# Nanobody substitutions against 5-hydroxyisourate hydrolase

The nanobody covered a patch of β-strands and neighbouring loops on 5-hydroxyisourate hydrolase from Pseudomonadota, where hydrophobic side chains lay among histidines, serines and arginines. All structures, and all gains or losses in binding, were computed rather than measured.

Target sequence: MVTHGLAGGGTGMISLSTHALDTLSGRPMQGLQVVLERFDGESWWEMSAAATNEDGRIREWPELEVSGLTAGRYRLTFDLQAWCQQHDRPVFFPEATLTFELDSSLPHYHIPLLFAGYGFSTYRGS

Starting nanobody: QVQLQESGGGLVQAGGSLRLSCAASGTLSGVLMTGWYRQAPGKERELVASIFFNGNLVYADSVKGRFTISRDNAKNTVYLQMNSLKPEDTAVYYCAVITVIEDEDDDFPMYWGQGTQVTVSS

Structure prediction before any mutation:
């Protein structure tokens, strides 16, 4: 099998979570589809996909190896179009894609999304 | 643990003005957004105006041009200036704060005040 972005010299296990909040309603964004991808230096490879739970969170990624993620470049893509359509909201941002670097300096990264319809914000949690 | 106290509500005639205040206390590190929401009887709570940590402002379409949100960081207070009030602005107004989500085990990061009534008579 050709490696799909899991090769590398990293030795630590890294986990990743997200939390999506709709600031217009003041409620978590439940059922928001999110895709996690890793860059192998040439192409992006899907590592997993999940939907946010009733609290707007993804803490565990389906079919992701229990060893977690290795150091590298990743992105999260949030399917805002599907969510907005389900909630009778206009669609200006059909998706939000957040690209970031993971390294072994932290065992866990938290990358939340604050959605405001015609804007969104993110930051690295600790 | 953020404590929020709204004030400045009351009864006003249509076309009038009110200024709401939201005083914040407690652990205020990591605040990302402070906003005003309102809830009329039998309706869902809706955002009225918010101010984000970077200064970005969001207003509901129904209040644009009439309401202005502002912040006094020295007093940890956010204001909502409400001009040209209409009967449909009648609601309980709530101040809310969103804080940084530090890790996956944190409580939901949104804190609410107890609300202040605004009643606009026709």
């Amino acid at each position: 099998m050709v490696t799909h972005g899991l090769a590398g010299g990293g030795t630590g296990m890294i986990s990743l979570s997200t939390h999506a909040l709709d600031t217009l309603s003041g409620r978590p964004m439940q059922g928001l589809q999110v895709v996690l991808e890793r860059f192998d230096g040439e192409s992006w490879w899907e590592m997993s996909a999940a939907a946010t739970n009733e609290d707007g969170r993804i803490r565990e990624w389906p079919e992701l190896e229990v060893s977690g993620l290795t150091a590298g470049r990743y992105r999260l893509t949030f399917d805002l179009q599907a969510w907005c359509q389900q909630h009778d909201r206009p669609v200006f941002f059909p998706e939000a894609t957040l690209t970031f670097e993971l390294d072994s300096s932290l065992p866990h990264y938290h990358i939340p999304l604050l959605f405001a319809g015609y804007g969104f914000s993110t930051y690295r949690g600790s | 643990q953020v404590q929020l106290q709204e004030s400045g509500g009351g009864l006003v005639q249509a076309g009038g003005s009110l200024r709401l205040s939201c005083a914040a206390s407690g652990t205020l590190s990591g605040v990302l957004m402070t906003g005003w929401y309102r809830q009329a009887p039998g309706k869902e709570r809706e955002l009225v105006a918010s101010i984000f940590f970077n200064g970005n402002l969001v207003y509901a379409d129904s209040v644009k041009g009439r309401f202005t949100i502002s912040r006094d960081n020295a007093k940890n207070t956010v204001y909502l200036q409400m001009n040209s009030l209409k009967p449909e602005d009648t609601a309980v107004y709530y101040c809310a704060v969103i804080t940084v989500i530090e890790d996956e085990d944190d409580d939901f990061p949104m804190y609410w005040g107890q609300g202040t009534q605004v009643t606009v008579s026709s």

Numbering ran sequentially along each chain, without an antibody scheme. At the start, the binder's CDR1 touched target T23, L114 and Y123, CDR2 touched T23, and the framework met the target loop from T23 to R27. CDR3 reached target residues including H19, L21, R57 and H110. Each step altered the template, meaning the best design up to that point.

## Step 1: I101T and E104R

In CDR3, I101 rested against target H110, and E104 made a backbone hydrogen bond to target R59. When I101T and E104R were assessed, the binder was predicted to perform like the template, which was kept. T101 only grazed the target, and R104 lay against the like-charged target R59. A new contact between binder E102 and target S126 may have offset these drawbacks.

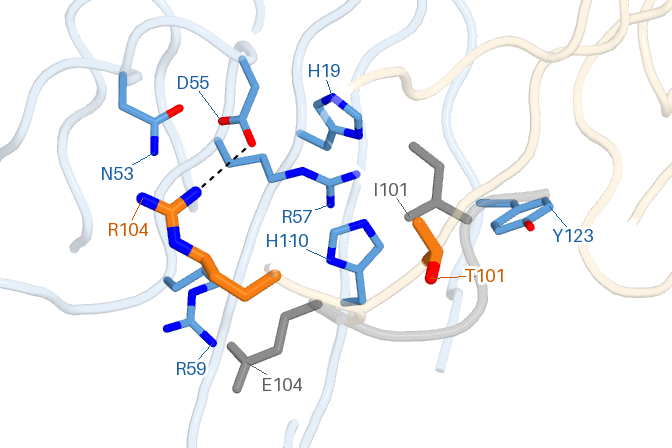
Close-up of I101T and E104R, with old side chains gray, new ones orange, and target residues, including R57, R59 and H110, blue. In every panel, a dashed line is a polar contact in that particular model; the text goes by what most predictions agree on, which may be fewer bonds.

## Step 2: N56M and D107I

N56 in CDR2 had no stable contact, and D107 in CDR3 brushed target R57. The binder carrying N56M and D107I outperformed the template in predicted binding and replaced it. M56 settled against target G119, while I107 lightly touched target D55 and R57. Methionine may have helped by covering the exposed glycine backbone, though neither substitution was tried alone.

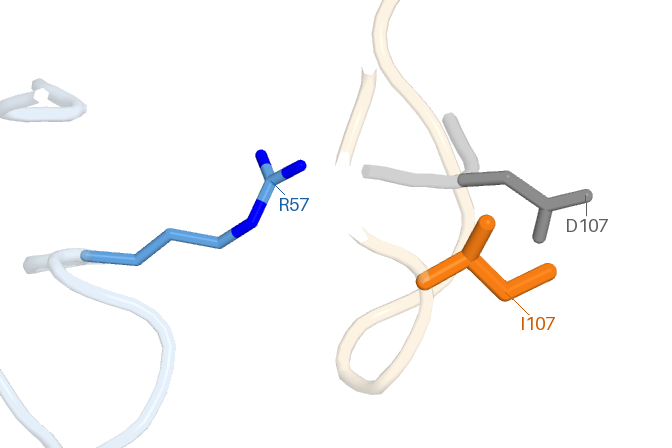
Close-up of D107I with target R57.

## Step 3: F108M

F108 in CDR3 lay against target L21, G26, R27 and P28. With F108M, the binder was expected to grip the target better, and it became the template. M108 kept those partners except P28, and binder P109 lost its contact with target H19. Added contacts therefore did not explain the gain, but a flexible hydrophobic chain may have fitted more easily than a rigid ring.

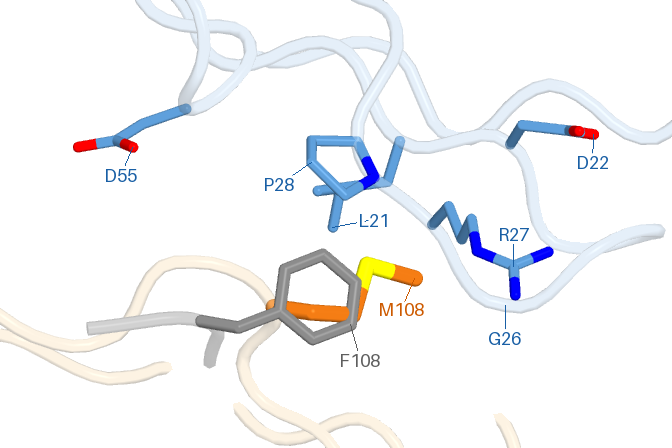
Close-up of F108M with target L21, G26, R27 and P28.

## Step 4: L32I and M56W

L32 in CDR1 touched target L114 and Y123, and M56 in CDR2 covered target G119 and F120. Assessed with L32I and M56W, the binder was predicted to underperform the template, and both were dropped. I32 lost target L114, while W56 spread onto target A116 and S121 as well. The larger footprint did not make the pair favorable, and either substitution could have contributed to the loss.

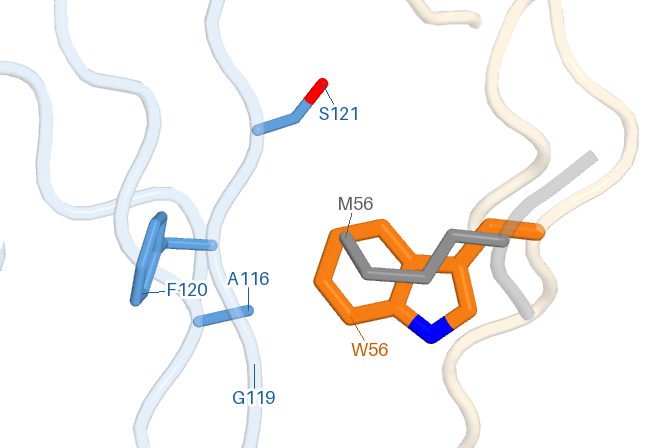
Close-up of M56W with target A116, G119, F120 and S121.

## Step 5: F53L and M110K

F53 in CDR2 skimmed target S121 and T122, and M110 in CDR3 sat against target G26. The variant carrying F53L and M110K fell far below the template in predicted binding and was discarded. It could not be placed reliably on the target, so its contacts were unknown. One possible cost was putting a charged lysine where methionine had covered the target loop.

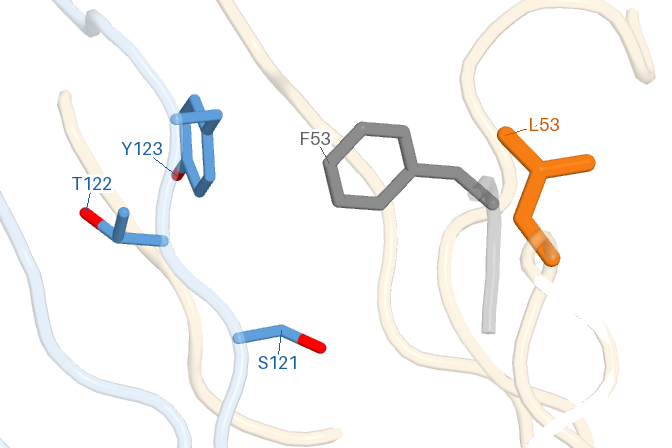
Close-up of F53L with target S121, T122 and Y123.

## Step 6: F53Y

F53Y added a hydroxyl to the CDR2 ring that brushed target S121 and T122. With it, the binder was expected to grip the target worse, so F53 stayed. Y53 held no consistent contact. The hydroxyl may have been hard to accommodate beside this loop, shifting the ring away.

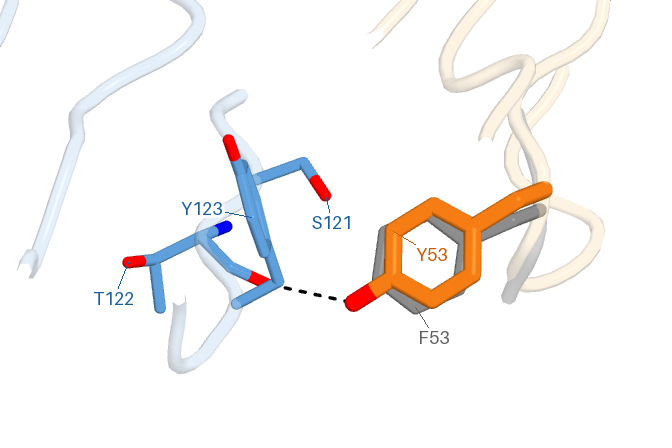
Close-up of F53Y with target S121, T122 and Y123.

## Step 7: F53L and E104D

Binder F53 lightly touched target S121 and T122, and binder E104 made a backbone hydrogen bond to target R59. Assessment of F53L with E104D predicted binding similar to the template's, and neither was adopted. L53 made no lasting contact, while D104 preserved the backbone bond. Leucine thus seemed tolerable at 53, which pointed to M110K as the likelier cause of the loss in step 5.

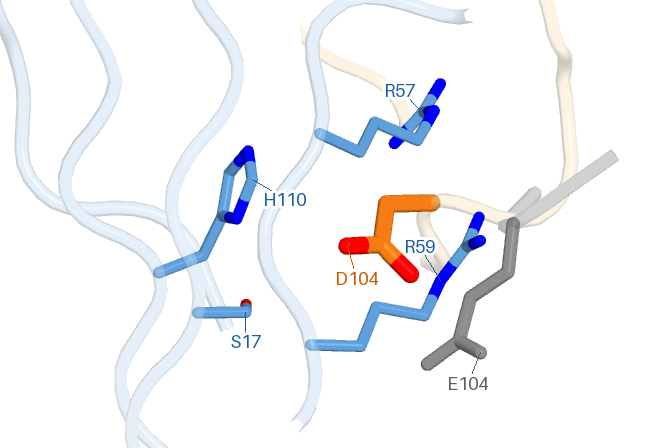
Close-up of E104D, with the old binder laid onto the new pose, showing target S17, R57, R59 and H110.

## Step 8: I98Y

I98 in CDR3 made only glancing contact with target L21 and T23. The binder carrying I98Y underperformed the template in modelled binding and was set aside. Y98 nevertheless hydrogen-bonded to target H19 and pressed against target L21 and L114. Fitting a large ring with a polar tip beside these leucines may have cost more than the new contacts returned.

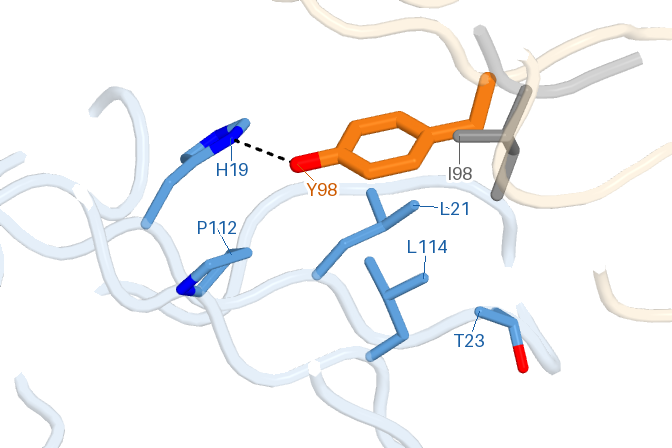
Close-up of I98Y with target H19, L21, T23, P112 and L114.

## Step 9: I98K and I107L

In the template's CDR3, I98 grazed target L21 and T23, while I107 lay against target P28 and D55 and made a backbone hydrogen bond to target H19. With I98K and I107L, the predicted grip was far worse, and the template stood.

K98 touched target L21 and L114 and hydrogen-bonded to target Y123. Binder L107 and M110 lost steady contact, although binder V100 and E102 gained some. A charge among leucines and the lost hold at 107 were both plausible causes.

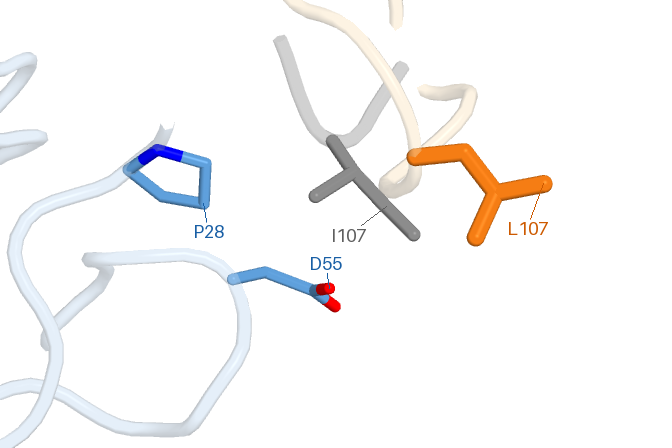
Close-up of I107L with target P28 and D55.

## Step 10: I98H

I98H replaced only the isoleucine that brushed target L21 and T23. On assessment, the binder was predicted to underperform the template by a wide margin, and it was rejected. No dependable bound structure emerged. Together with the tyrosine and lysine variants, this suggested that polar groups suited position 98 poorly.

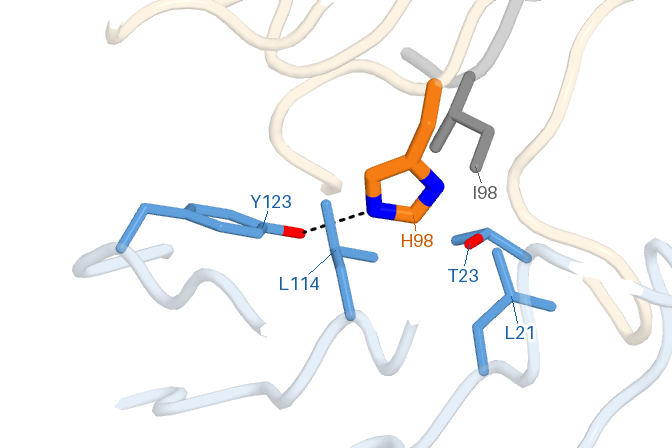
Close-up of I98H with target L21, T23, L114 and Y123.

## Step 11: N54I and I107L

N54 in CDR2 just reached target S121, and I107 in CDR3 engaged target H19, P28 and D55. The design carrying N54I and I107L was far weaker than the template in predicted binding and was not kept. I54 still grazed target S121, L107 only brushed target D55 and R57, and binder M56 lost target F120. I107L was common to this loss and step 9, hinting that branching at 107 mattered, but it was never isolated.

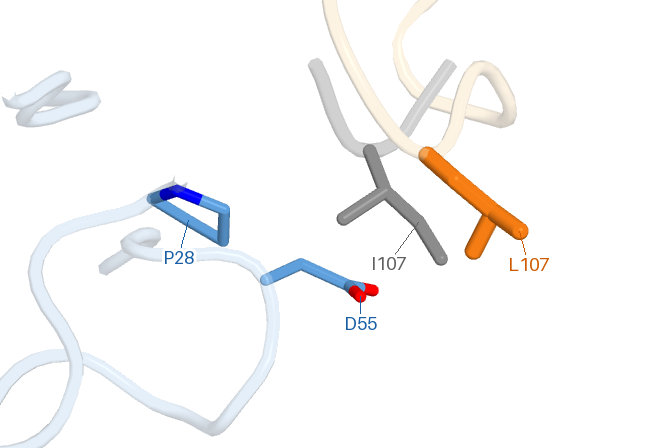
Close-up of I107L with target P28 and D55.

## Step 12: G30R and N54D

G30 in CDR1 had no regular partner, and N54 in CDR2 lightly touched target S121. With G30R and N54D, the binder was predicted to grip better, and both entered the template. R30 made no stable contact, but D54 hydrogen-bonded to target S121, and binder D106 gained packing and a hydrogen bond with target H110. Carboxylates accept hydrogen bonds well, which may explain the gain, though an indirect effect of R30 remained possible.

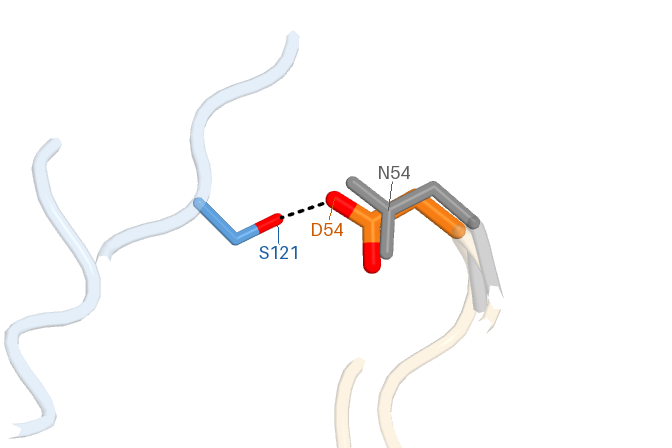
Close-up of N54D with target S121.

## Step 13: F52V and V100W

F52 in CDR2 rested on target T23 and L114, and V100 in CDR3 on target Y123. Assessed with F52V and V100W, the binder fell far short of the template in computed binding, and both were dropped.

V52 only skimmed target L114 and S121, while W100 extended to target G125 and S126. Binder L32 lost target L114 and binder D106 lost its bond to target H110, though binder D105 gained a backbone bond to target R57. Removing the ring at 52 may have left a gap, or tryptophan may have displaced its neighbours.

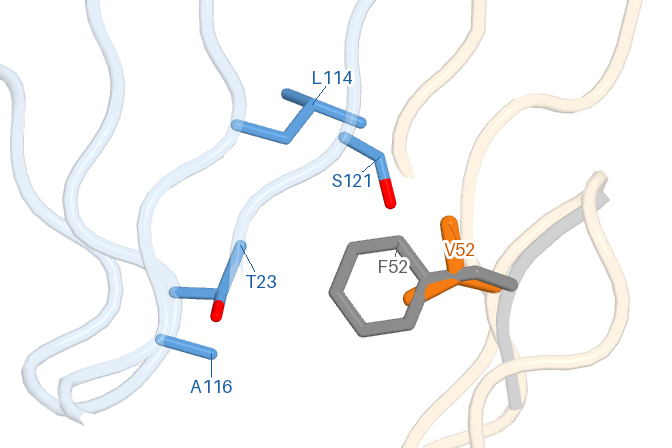
Close-up of F52V with target T23, L114, A116 and S121.

## Step 14: I98L

In this template, binder I98 sat against target L21 and L114. The binder carrying I98L matched the template in predicted binding, and isoleucine was retained. L98 touched the same leucines. The position apparently favored a medium-sized aliphatic chain, wherever it branched.

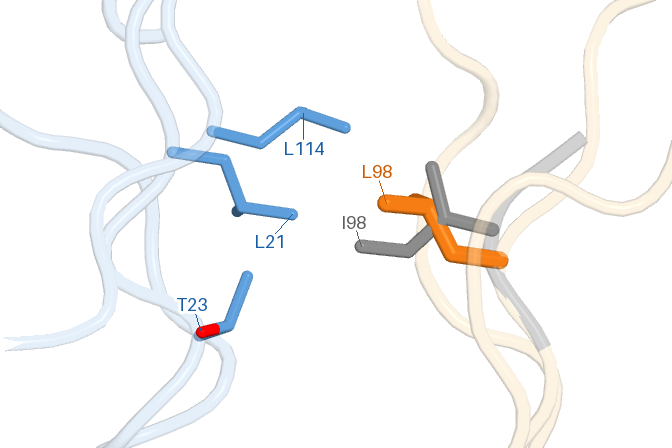
Close-up of I98L with target L21, T23 and L114.

## Step 15: L32I and D106E

L32 in CDR1 touched target L114 and Y123. D106 in CDR3 hydrogen-bonded to target S17, H108 and H110, touched target R59, and made a backbone bond to target R57. With L32I and D106E, the expected grip was worse, so the template was unchanged.

E106 kept the backbone bond and formed a salt bridge with target R59, but gave up the other hydrogen bonds. I32 lost target L114, while binder V58 gained target A116. Glutamate may have been too long for the polar network, although L32I could also account for the loss.

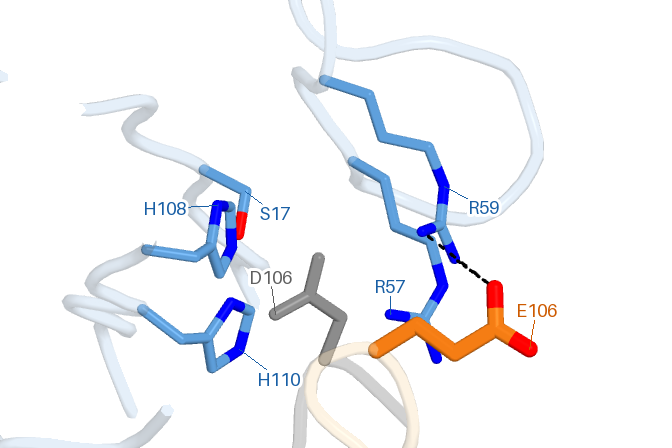
Close-up of D106E with target S17, R57, R59, H108 and H110.

## Step 16: L32Y and I107F

Binder L32 lay against target L114 and Y123, while binder I107 now only brushed target R57. The variant carrying L32Y and I107F greatly underperformed the template in predicted binding and was discarded. Its placement was too uncertain to read contacts from. Either aromatic ring might have crowded the interface.

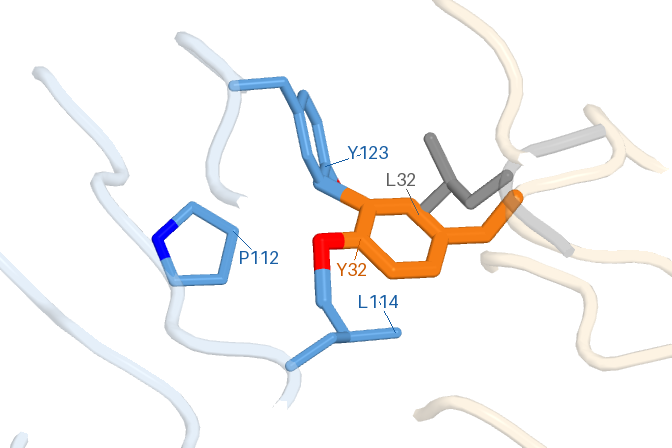
Close-up of L32Y with target P112, L114 and Y123.

## Step 17: E104D and P109E

Neither E104 nor P109, both in CDR3, consistently touched the target in this template. With E104D and P109E, the binder was predicted to grip better and became the template.

The new residues made no steady contact either. Binder D106, however, traded its bonds to target R57 and H110 for backbone-mediated bonds with target Y123 and S126 and contact with G125. Binder L32 lost target L114. Since E104D had accompanied a neutral result in step 7, removing proline was the likelier cause, perhaps by letting CDR3 rearrange, but P109E was not tried alone.

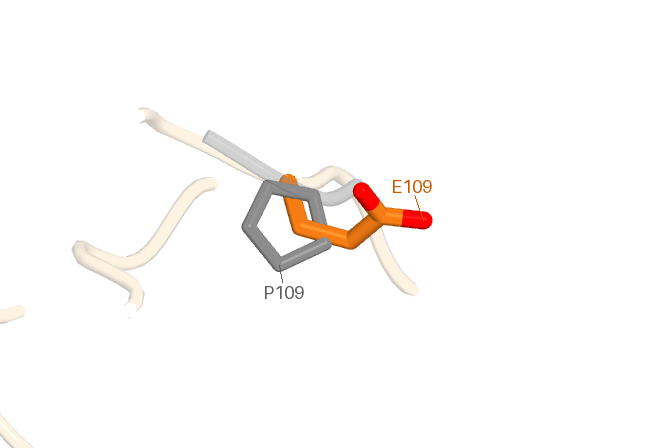
Close-up of P109E, with no target residue near enough to be drawn.

## Step 18: L32I

L32 in CDR1 now rested on target Y123 alone. When L32I was assessed by itself, the binder was predicted to underperform the template, and leucine stayed. I32 touched both target L114 and Y123, so lost contact did not explain the result. Every variant with I32 fared worse, whether or not it reached target L114, suggesting that branching next to the backbone suited this position poorly.

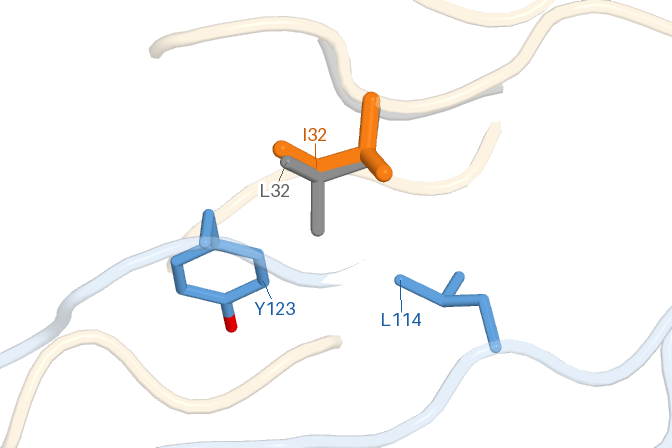
Close-up of L32I with target L114 and Y123.

## G30R, N54D, N56M, E104D, D107I, F108M and P109E together

The best design overall came from step 17. It was predicted to bind far better than the starting nanobody, and its interface was modelled with confidence.

Final nanobody: QVQLQESGGGLVQAGGSLRLSCAASGTLSRVLMTGWYRQAPGKERELVASIFFDGMLVYADSVKGRFTISRDNAKNTVYLQMNSLKPEDTAVYYCAVITVIEDDDDIMEMYWGQGTQVTVSS

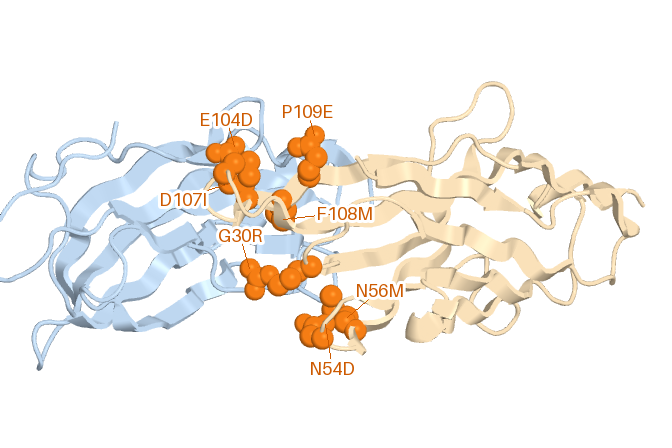
The whole final complex, with the target pale blue, the binder pale orange, and side chains that differ from the start as orange spheres.

The predictions favored hydrophobic cover over target L21, L114 and Y123. This meant leucine at binder position 32, isoleucine or leucine at 98, and methionine at 108, which ended up touching target H19, L21, P112, L114 and Y123. Binder F52 and V100 completed this cover, while binder M33, Y37, L47 and M110 held the target loop from T23 to G26.

Around that core, the favored designs had aspartate at 54 to hydrogen-bond with target S121, methionine at 56 over target G119 and F120, and isoleucine at 107. In the best one, glutamate replaced proline at 109 and binder D106 bonded to the target's C-terminal residues. These substitutions each arrived with a partner, so their separate contributions were uncertain.

The predictions argued directly against tyrosine or histidine at 98, isoleucine at 32 and tyrosine at 53. Paired substitutions also cast doubt on lysine at 98 or 110, leucine at 107, a small residue at 52, and large rings at 32, 100 or 107. Extra contacts alone were a poor guide to predicted binding, which tended to favor side chains whose shape and polarity matched the surface beneath them.